Nanobody Substitutions Against a TetR Family Regulator

The target is a TetR family transcriptional regulator from Azospirillum; the binder is a nanobody.

Target sequence: MENSVRSERTRNAVLQAALTIIARDGPGRLTLDAIVKESGMSKGALLHHFRNKSAVLAALLAFQTEQFEEASRHFLAEHENALAYPQLAAQIDTLRQTLTRQRAIAFAVFAVVADNPDLLSSAREHSAGTVAKMKAEATDPDLALLRWAAARGLAVTELLGMCPLSQEDRDRLFDRLFDDDRWTGCQSSTL

Starting binder sequence: QVQLQESGGGLVQAGGSLRLSCAASGTLSSVNYMGWYRQAPGKEREFVATISRGGRTNYADSVKGRFTISRDNAKNTVYLQMNSLKPEDTAVYYCAVLRLSGGPKTYWGQGTQVTVSS

Modelled complex:
Amino acid sequence: MENSVRSERTRNAVLQAALTIIARDGPGRLTLDAIVKESGMSKGALLHHFRNKSAVLAALLAFQTEQFEEASRHFLAEHENALAYPQLAAQIDTLRQTLTRQRAIAFAVFAVVADNPDLLSSAREHSAGTVAKMKAEATDPDLALLRWAAARGLAVTELLGMCPLSQEDRDRLFDRLFDDDRWTGCQSSTL
Amino acid sequence: QVQLQESGGGLVQAGGSLRLSCAASGTLSSVNYMGWYRQAPGKEREFVATISRGGRTNYADSVKGRFTISRDNAKNTVYLQMNSLKPEDTAVYYCAVLRLSGGPKTYWGQGTQVTVSS
Repeated sequence: MENSVRSERTRNAVLQAALTIIARDGPGRLTLDAIVKESGMSKGALLHHFRNKSAVLAALLAFQTEQFEEASRHFLAEHENALAYPQLAAQIDTLRQTLTRQRAIAFAVFAVVADNPDLLSSAREHSAGTVAKMKAEATDPDLALLRWAAARGLAVTELLGMCPLSQEDRDRLFDRLFDDDRWTGCQSSTL
Repeated sequence: QVQLQESGGGLVQAGGSLRLSCAASGTLSSVNYMGWYRQAPGKEREFVATISRGGRTNYADSVKGRFTISRDNAKNTVYLQMNSLKPEDTAVYYCAVLRLSGGPKTYWGQGTQVTVSS
């Protein structure tokens, strides 16, 4: 019990140091030596918990995934009964929050891509579960997936610094992606 | 900010009907969903019904077929027609609006008491 608490505290200190380096210096400056300097721990202590930079990046990806899932769960607890497609809405809102709340954590995901693309298979598996939930609730699953893909595109392009849209444009587009009434084309069906 | 004014609560016998109203005012251009929640003594607030600007409705299973939500977009007013009332429907009924612009935010009315006697 005490060893597992001490081990978790050390692990969290490493992750916090890594996030601080990314936020201050950019993801290209993340190294084990930089983490040692930032955290004040010995390199031996760091290597006891994380064999290499890829292990730190894997833990940061897991942390980002948990933060995203927690935000999504919070949204659902508050809003799910009021909305036609609550799983989709939770994804769109959480993606919007990524743009406004913690760019350093989101940007750490792109550092994973640059360093060790094999770590992305875990992220794909988590995304598959989310996709299944969105499809199950939707009357038009392809439309739900298009709305979701558009929200991800807005988020990713902004995080890469490649989005030519203004903040006002992005806000308006997220509002539209979120509004179910803008996406239902069916009036009545003739059999 | 959005301000909500509820009316129409009261005492009614089982099997009776009531109609609740809620008028919204303030910054309304981004109000997409309006609805009703209720809270019985000692219980958590629970969802009753919502309606979107476009008229899409959603109901809790416990009220389907008995309650009808409607909306007058010109007046920014939502109504809840409650028929075939049961003692279990006794609660404080809260109007709620969901504003989507800049991220979803719910605004609450002060509530109106509905009491269904046997």

Structures and outcomes alike are computed, not measured: each verdict on binding comes from how a structure prediction model scores the interface of that variant.

Round 1. The substitution is R to K at position 56, in CDR2 of the binder. R56 forms a salt bridge with the target's D181 and a hydrogen bond with its T184. The change is predicted to be tolerated, with no real difference in score, and the current lead stays as it is. K56 keeps the positive charge but only grazes the target's Y85. The lost salt bridge apparently contributes little to the prediction.

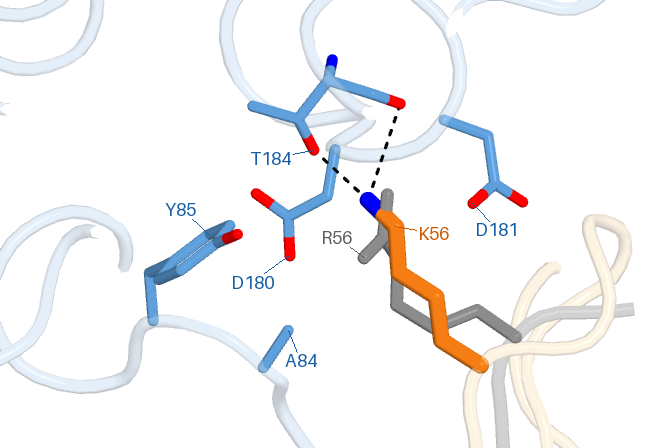
Close-up of R to K at position 56, old side chain gray, new one orange, and target residues including D181 and T184 blue. Throughout, dashed lines are the polar contacts of just the one model drawn; the discussion ignores those that don't recur across predictions.

Round 2. Next comes T to L at position 50, also in CDR2. The side chain of T50 hydrogen-bonds to the backbone of the target's A82 and rests against that residue. The variant is predicted to bind worse, so the lead is unchanged. L50 still sits against A82, but the hydrogen bond is gone, as are Y33's bond to D180 and P104's contact with H79. Leucine has no polar group to replace threonine's hydroxyl, which probably accounts for part of the loss.

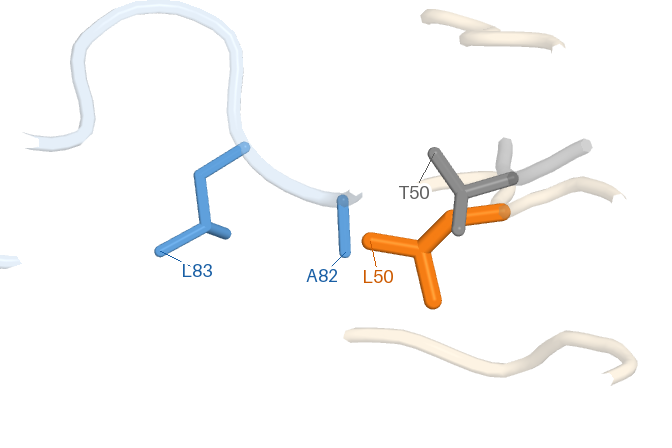
Close-up of T to L at position 50, with target residues A82 and L83.

Round 3. N becomes D at position 58, near the end of CDR2. The side chain of N58 hydrogen-bonds to the backbone of the target's N81. The substitution is predicted to be severely damaging, and the lead stands. The model no longer places the binder reliably, so the new contacts cannot be read. One plausible cause is charge: aspartate adds a negative side chain opposite a surface that already holds several acidic residues.

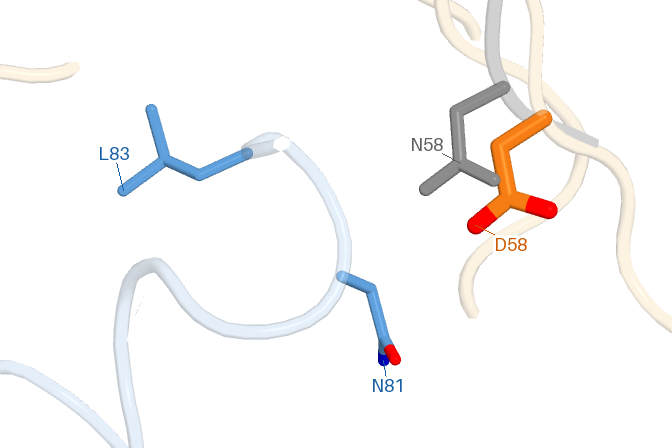
Close-up of N to D at position 58, with target residues N81 and L83.

Round 4. Two substitutions arrive together: R to G at position 53 in CDR2, and G to D at position 103 in CDR3. R53 hydrogen-bonds to the target's D181 through its backbone, while G103 lies just within reach of D93 and R96. The pair is inferior by the score and is not kept. D103 gains a salt bridge with the target's R101, and V31 now touches D179, but the backbone bonds from position 53 to D181 and from G102 to D175 disappear. Those losses may outweigh the new charge pairing, though the two changes cannot be separated.

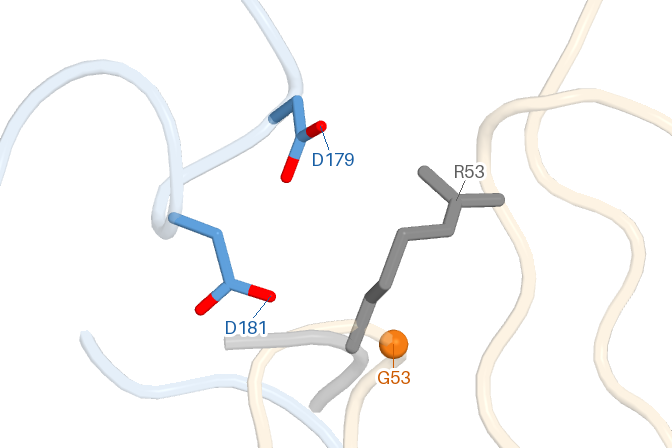
Close-up of R to G at position 53, with target residues D179 and D181.

Round 5. Position 56 returns, this time as R to I. The arginine being replaced still has its salt bridge to D181 and hydrogen bond to T184. The predicted effect is positive, and the variant becomes the current lead. I56 lies against the target's D180 and T184. Nonpolar contact seems to serve better here than charge, in keeping with the earlier finding that lysine changes little.

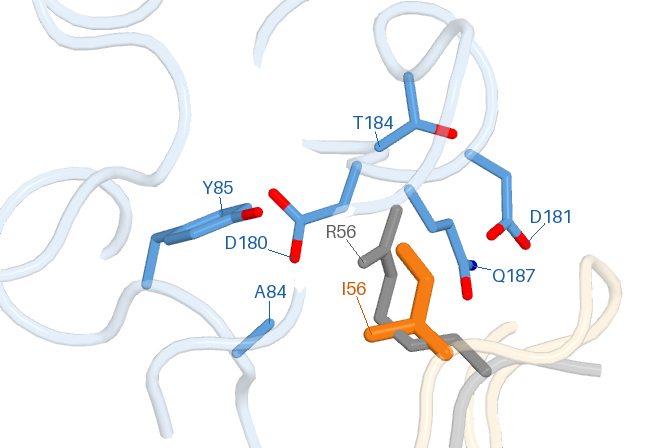
Close-up of R to I at position 56, with target residues including D180, D181 and T184.

Round 6. On the I56 lead, G becomes F at position 55 in CDR2 and P becomes V at position 104 in CDR3. G55 only skims D181; P104 sits against the target's F75, H79, D93 and F178. Together they are predicted to be advantageous, and both are carried forward. F55 still makes only slight contact with D181, and V104 keeps all its neighbors except D93. Elsewhere, V31 reaches D179, I56 adds D181 and L100 adds L83. This wider nonpolar contact may explain the gain, but neither substitution can claim it alone.

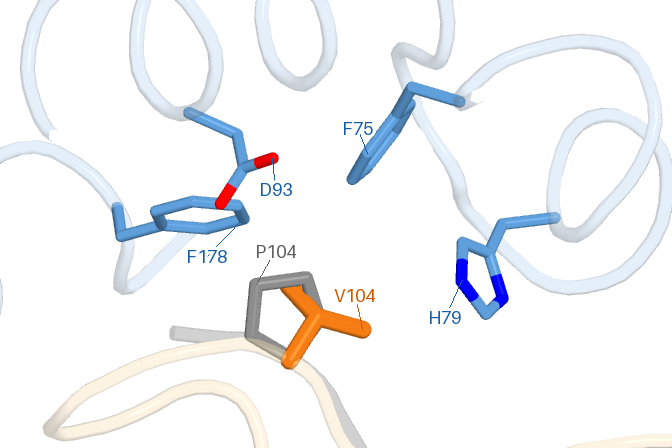
Close-up of P to V at position 104, with target residues F75, H79, D93 and F178.

Round 7. The substitution is L to I at position 100, in CDR3, where L100 nestles against the target's L83 and F178. By the score it is level with the lead, which is retained. I100 keeps F178 but gives up L83, as does L98. N58 gains a hydrogen bond to the backbone of L83, and the backbone bond of G102 moves from D175 to Q97. The two side chains are equally nonpolar and similar in size, which likely explains the tolerance.

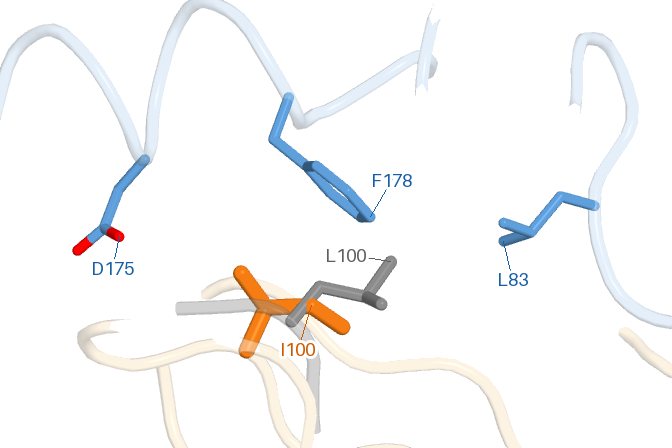
Close-up of L to I at position 100, with target residues L83, D175 and F178.

Round 8. R to K at position 53 is paired with V in place of F at position 55. R53 bonds to D181 through its backbone, and F55 lies at the edge of the same residue. The pair is predicted to bind worse and is dropped. K53 keeps the backbone bond, while V55 has no lasting contact. N32 and S101 gain hydrogen bonds to D179 and D175, but V31 loses D179, and L98 and L100 both lose L83. Reduced nonpolar contact is a possible reason; which substitution causes it is unclear.

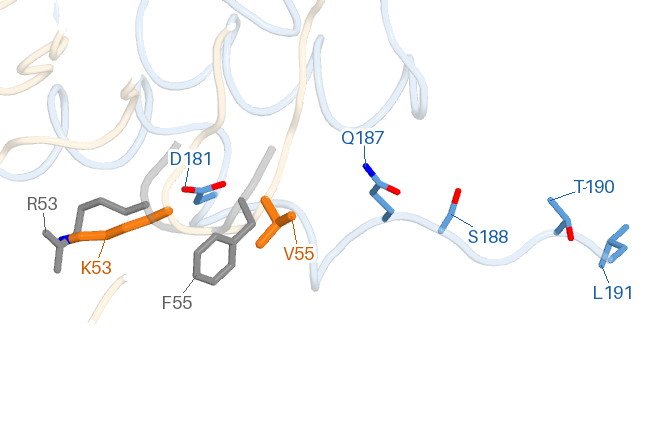
Close-up of R to K at position 53 and F to V at position 55, with target residues including D181 and Q187.

Round 9. Now F to L at position 55 is tried alone; F55 has only its slight contact with D181. The predicted effect is negative, and the lead holds. L55 finds no lasting partner on the target. Y33 gains a hydrogen bond to the backbone of A84, while I56 no longer rests against D181. These small shifts do not fully explain the result.

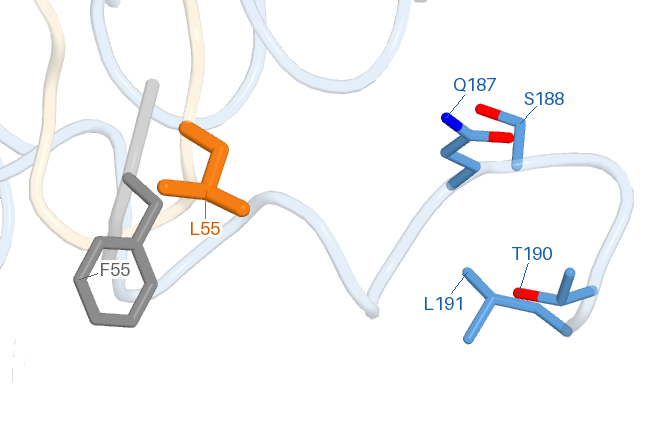
Close-up of F to L at position 55, with target residues Q187, S188, T190 and L191.

Round 10. L to H at position 100 comes with T to P at position 106, both in CDR3. L100 lies against L83 and F178, and T106 touches H79 only lightly. The combination is far inferior by the score and is set aside. H100 contacts D175 and F178 and gains a backbone bond to R96, but L83 is lost by both positions 100 and 98, and V31 and I56 lose D179 and D181. P106 is still only near H79. A polar ring may suit this nonpolar spot poorly, though the proline could also be to blame.

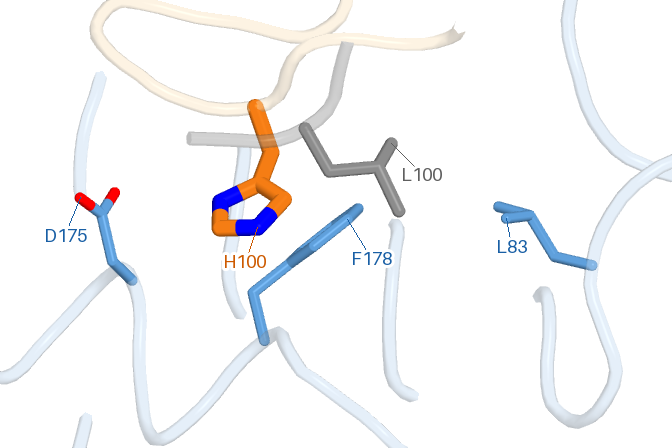
Close-up of L to H at position 100, with target residues L83, D175 and F178.

Round 11. R to K at position 53 reappears, now with V to P at position 104. R53 offers its backbone bond to D181, and V104 sits against F75, H79 and F178. This pair is predicted to bind worse, leaving the lead in place. K53 keeps its bond and P104 regains D93. N32 and S101 gain hydrogen bonds to D179 and D175, and L100 shifts from L83 to D179, while V31 loses D179. The contacts at the two changed positions do not explain the drop.

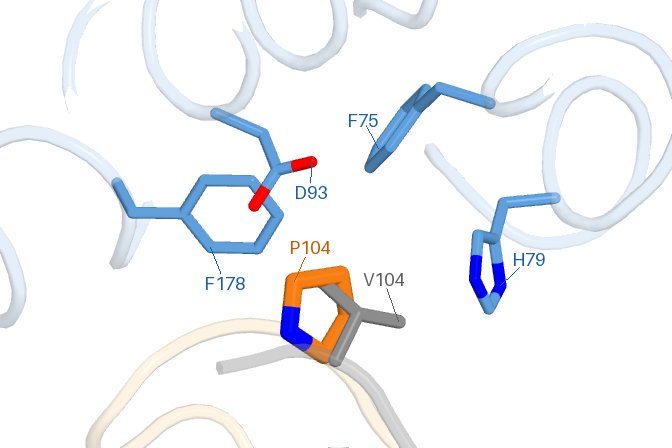
Close-up of V to P at position 104, with target residues F75, H79, D93 and F178.

Round 12. G to N at position 54 in CDR2 joins S to N at position 101 in CDR3. G54 makes a backbone bond to D181, and S101 rests against D175. The predicted effect is negative, and neither is adopted. Hydrogen bonds actually multiply: N54 bonds to the backbone of D181 and to T184, N101 to D175, N32 to D179 and D181, and Y33 to the backbone of A84. Yet V31 loses D179, and I56 loses both D180 and D181. Added polar contact may not repay that lost nonpolar contact.

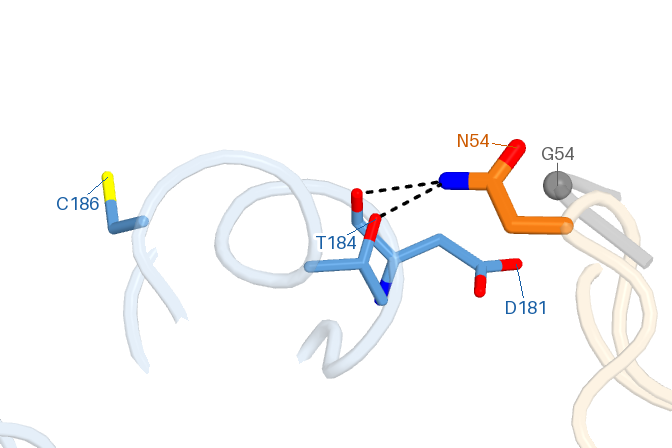
Close-up of G to N at position 54, with target residues D181, T184 and C186.

Round 13. R to Q at position 53 is combined with L to I at position 98, in CDR3. R53 has its backbone bond to D181; L98 lies against L83. The double variant is superior by the score and becomes the current lead. Q53 retains the backbone bond, while I98 merely skirts H79 and A82. Y33 gains a bond to the backbone of A84, L100 a backbone bond to R96, and V104 contact with D93. These additions may help, but the credit cannot be divided between the two.

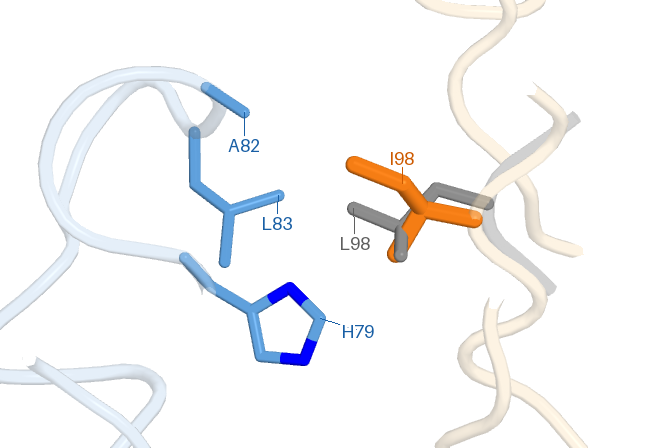
Close-up of L to I at position 98, with target residues H79, A82 and L83.

Round 14. F to G at position 55 removes a side chain that has only slight contact with D181. The substitution is predicted to be tolerated, scoring about the same, and F55 stays in the lead. G55 remains close to D181, and L100 loses its backbone bond to R96. With so little contact to lose, removing the ring plausibly costs little.

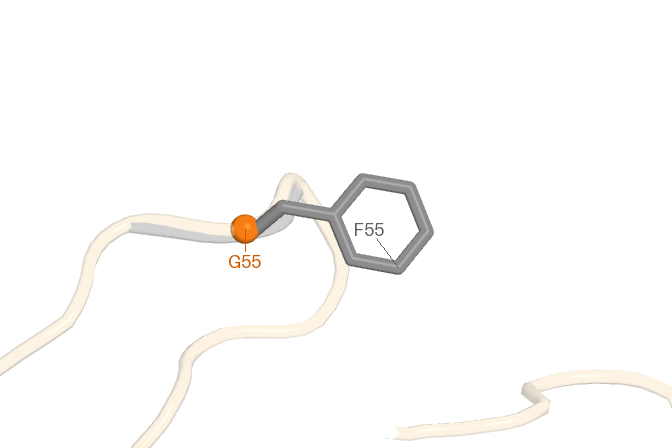
Close-up of F to G at position 55, where no target residue is close enough to be drawn.

Round 15. T to K at position 106 replaces a residue that lightly meets H79. It is predicted to be damaging, and the lead is kept. K106 hydrogen-bonds to the backbone of the target's E78 and lies against H79, while L100 loses its backbone bond to R96. The same loss accompanies no clear penalty in the previous round, so the contacts leave this result unexplained.

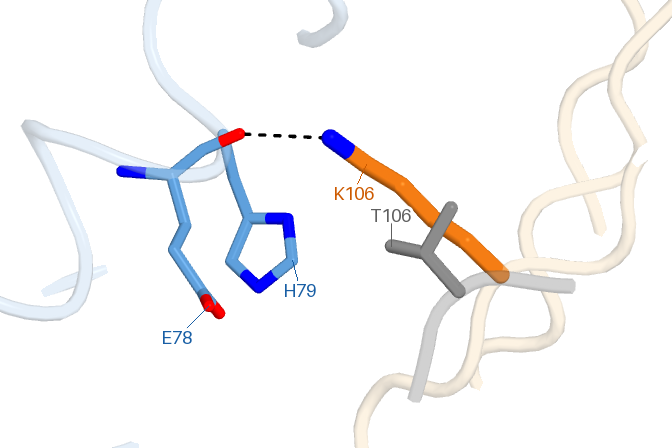
Close-up of T to K at position 106, with target residues E78 and H79.

Round 16. V to W at position 31, in CDR1, is paired with F to L at position 55. V31 rests against D179, and F55 has its marginal contact with D181. The pair is predicted to bind far worse and is rejected. W31 reaches both D179 and D180, L55 has no lasting contact, and L100 again loses R96. Tryptophan's bulk may be hard to accommodate, but leucine at 55 also scores worse when tried alone on an earlier lead.

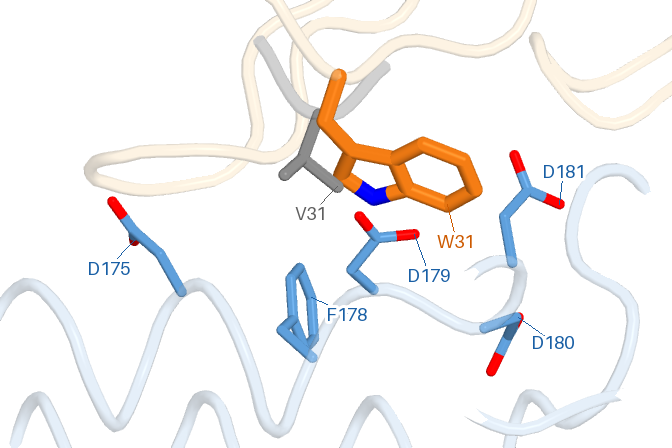
Close-up of V to W at position 31, with target residues including D179, D180 and D181.

The last lead is the overall best, predicted to bind far better than the start. It carries R53Q, G55F, R56I, L98I and P104V.

Final binder sequence: QVQLQESGGGLVQAGGSLRLSCAASGTLSSVNYMGWYRQAPGKEREFVATISQGFITNYADSVKGRFTISRDNAKNTVYLQMNSLKPEDTAVYYCAVIRLSGGVKTYWGQGTQVTVSS

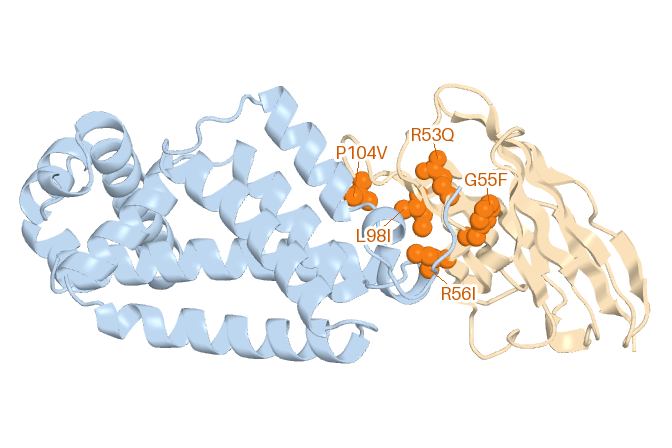
The whole final complex, target pale blue and binder pale orange, with side chains that differ from the start as orange spheres.

What does this target want from a binder? The predictions favor a CDR2 that pairs polar side chains with the target's exposed backbone. Position 50 needs a small side chain that can hydrogen-bond at A82, and position 58 a neutral one that can do so around N81 and A82; an acid at 58 is the change to avoid. Position 53 works through its backbone at D181, so its side chain has some freedom: glutamine appears in a winning pair, while glycine and lysine appear only in losing ones. At 56, nonpolar isoleucine is favored over arginine, even beside acidic residues. Position 55 tolerates glycine or phenylalanine, but leucine is disfavored.

In CDR3, position 100 favors a nonpolar side chain against F178, leucine or isoleucine; histidine fares badly, though only in a pair. Valine at 104 looks preferable to proline against F75, H79 and F178, again from paired changes. Lysine at 106 is best avoided, and tryptophan at 31 is suspect. Y33 and S52, never varied here, also contribute predicted hydrogen bonds and are sensible to keep. Above all, a new hydrogen bond or salt bridge does not guarantee a better prediction if other contacts are lost.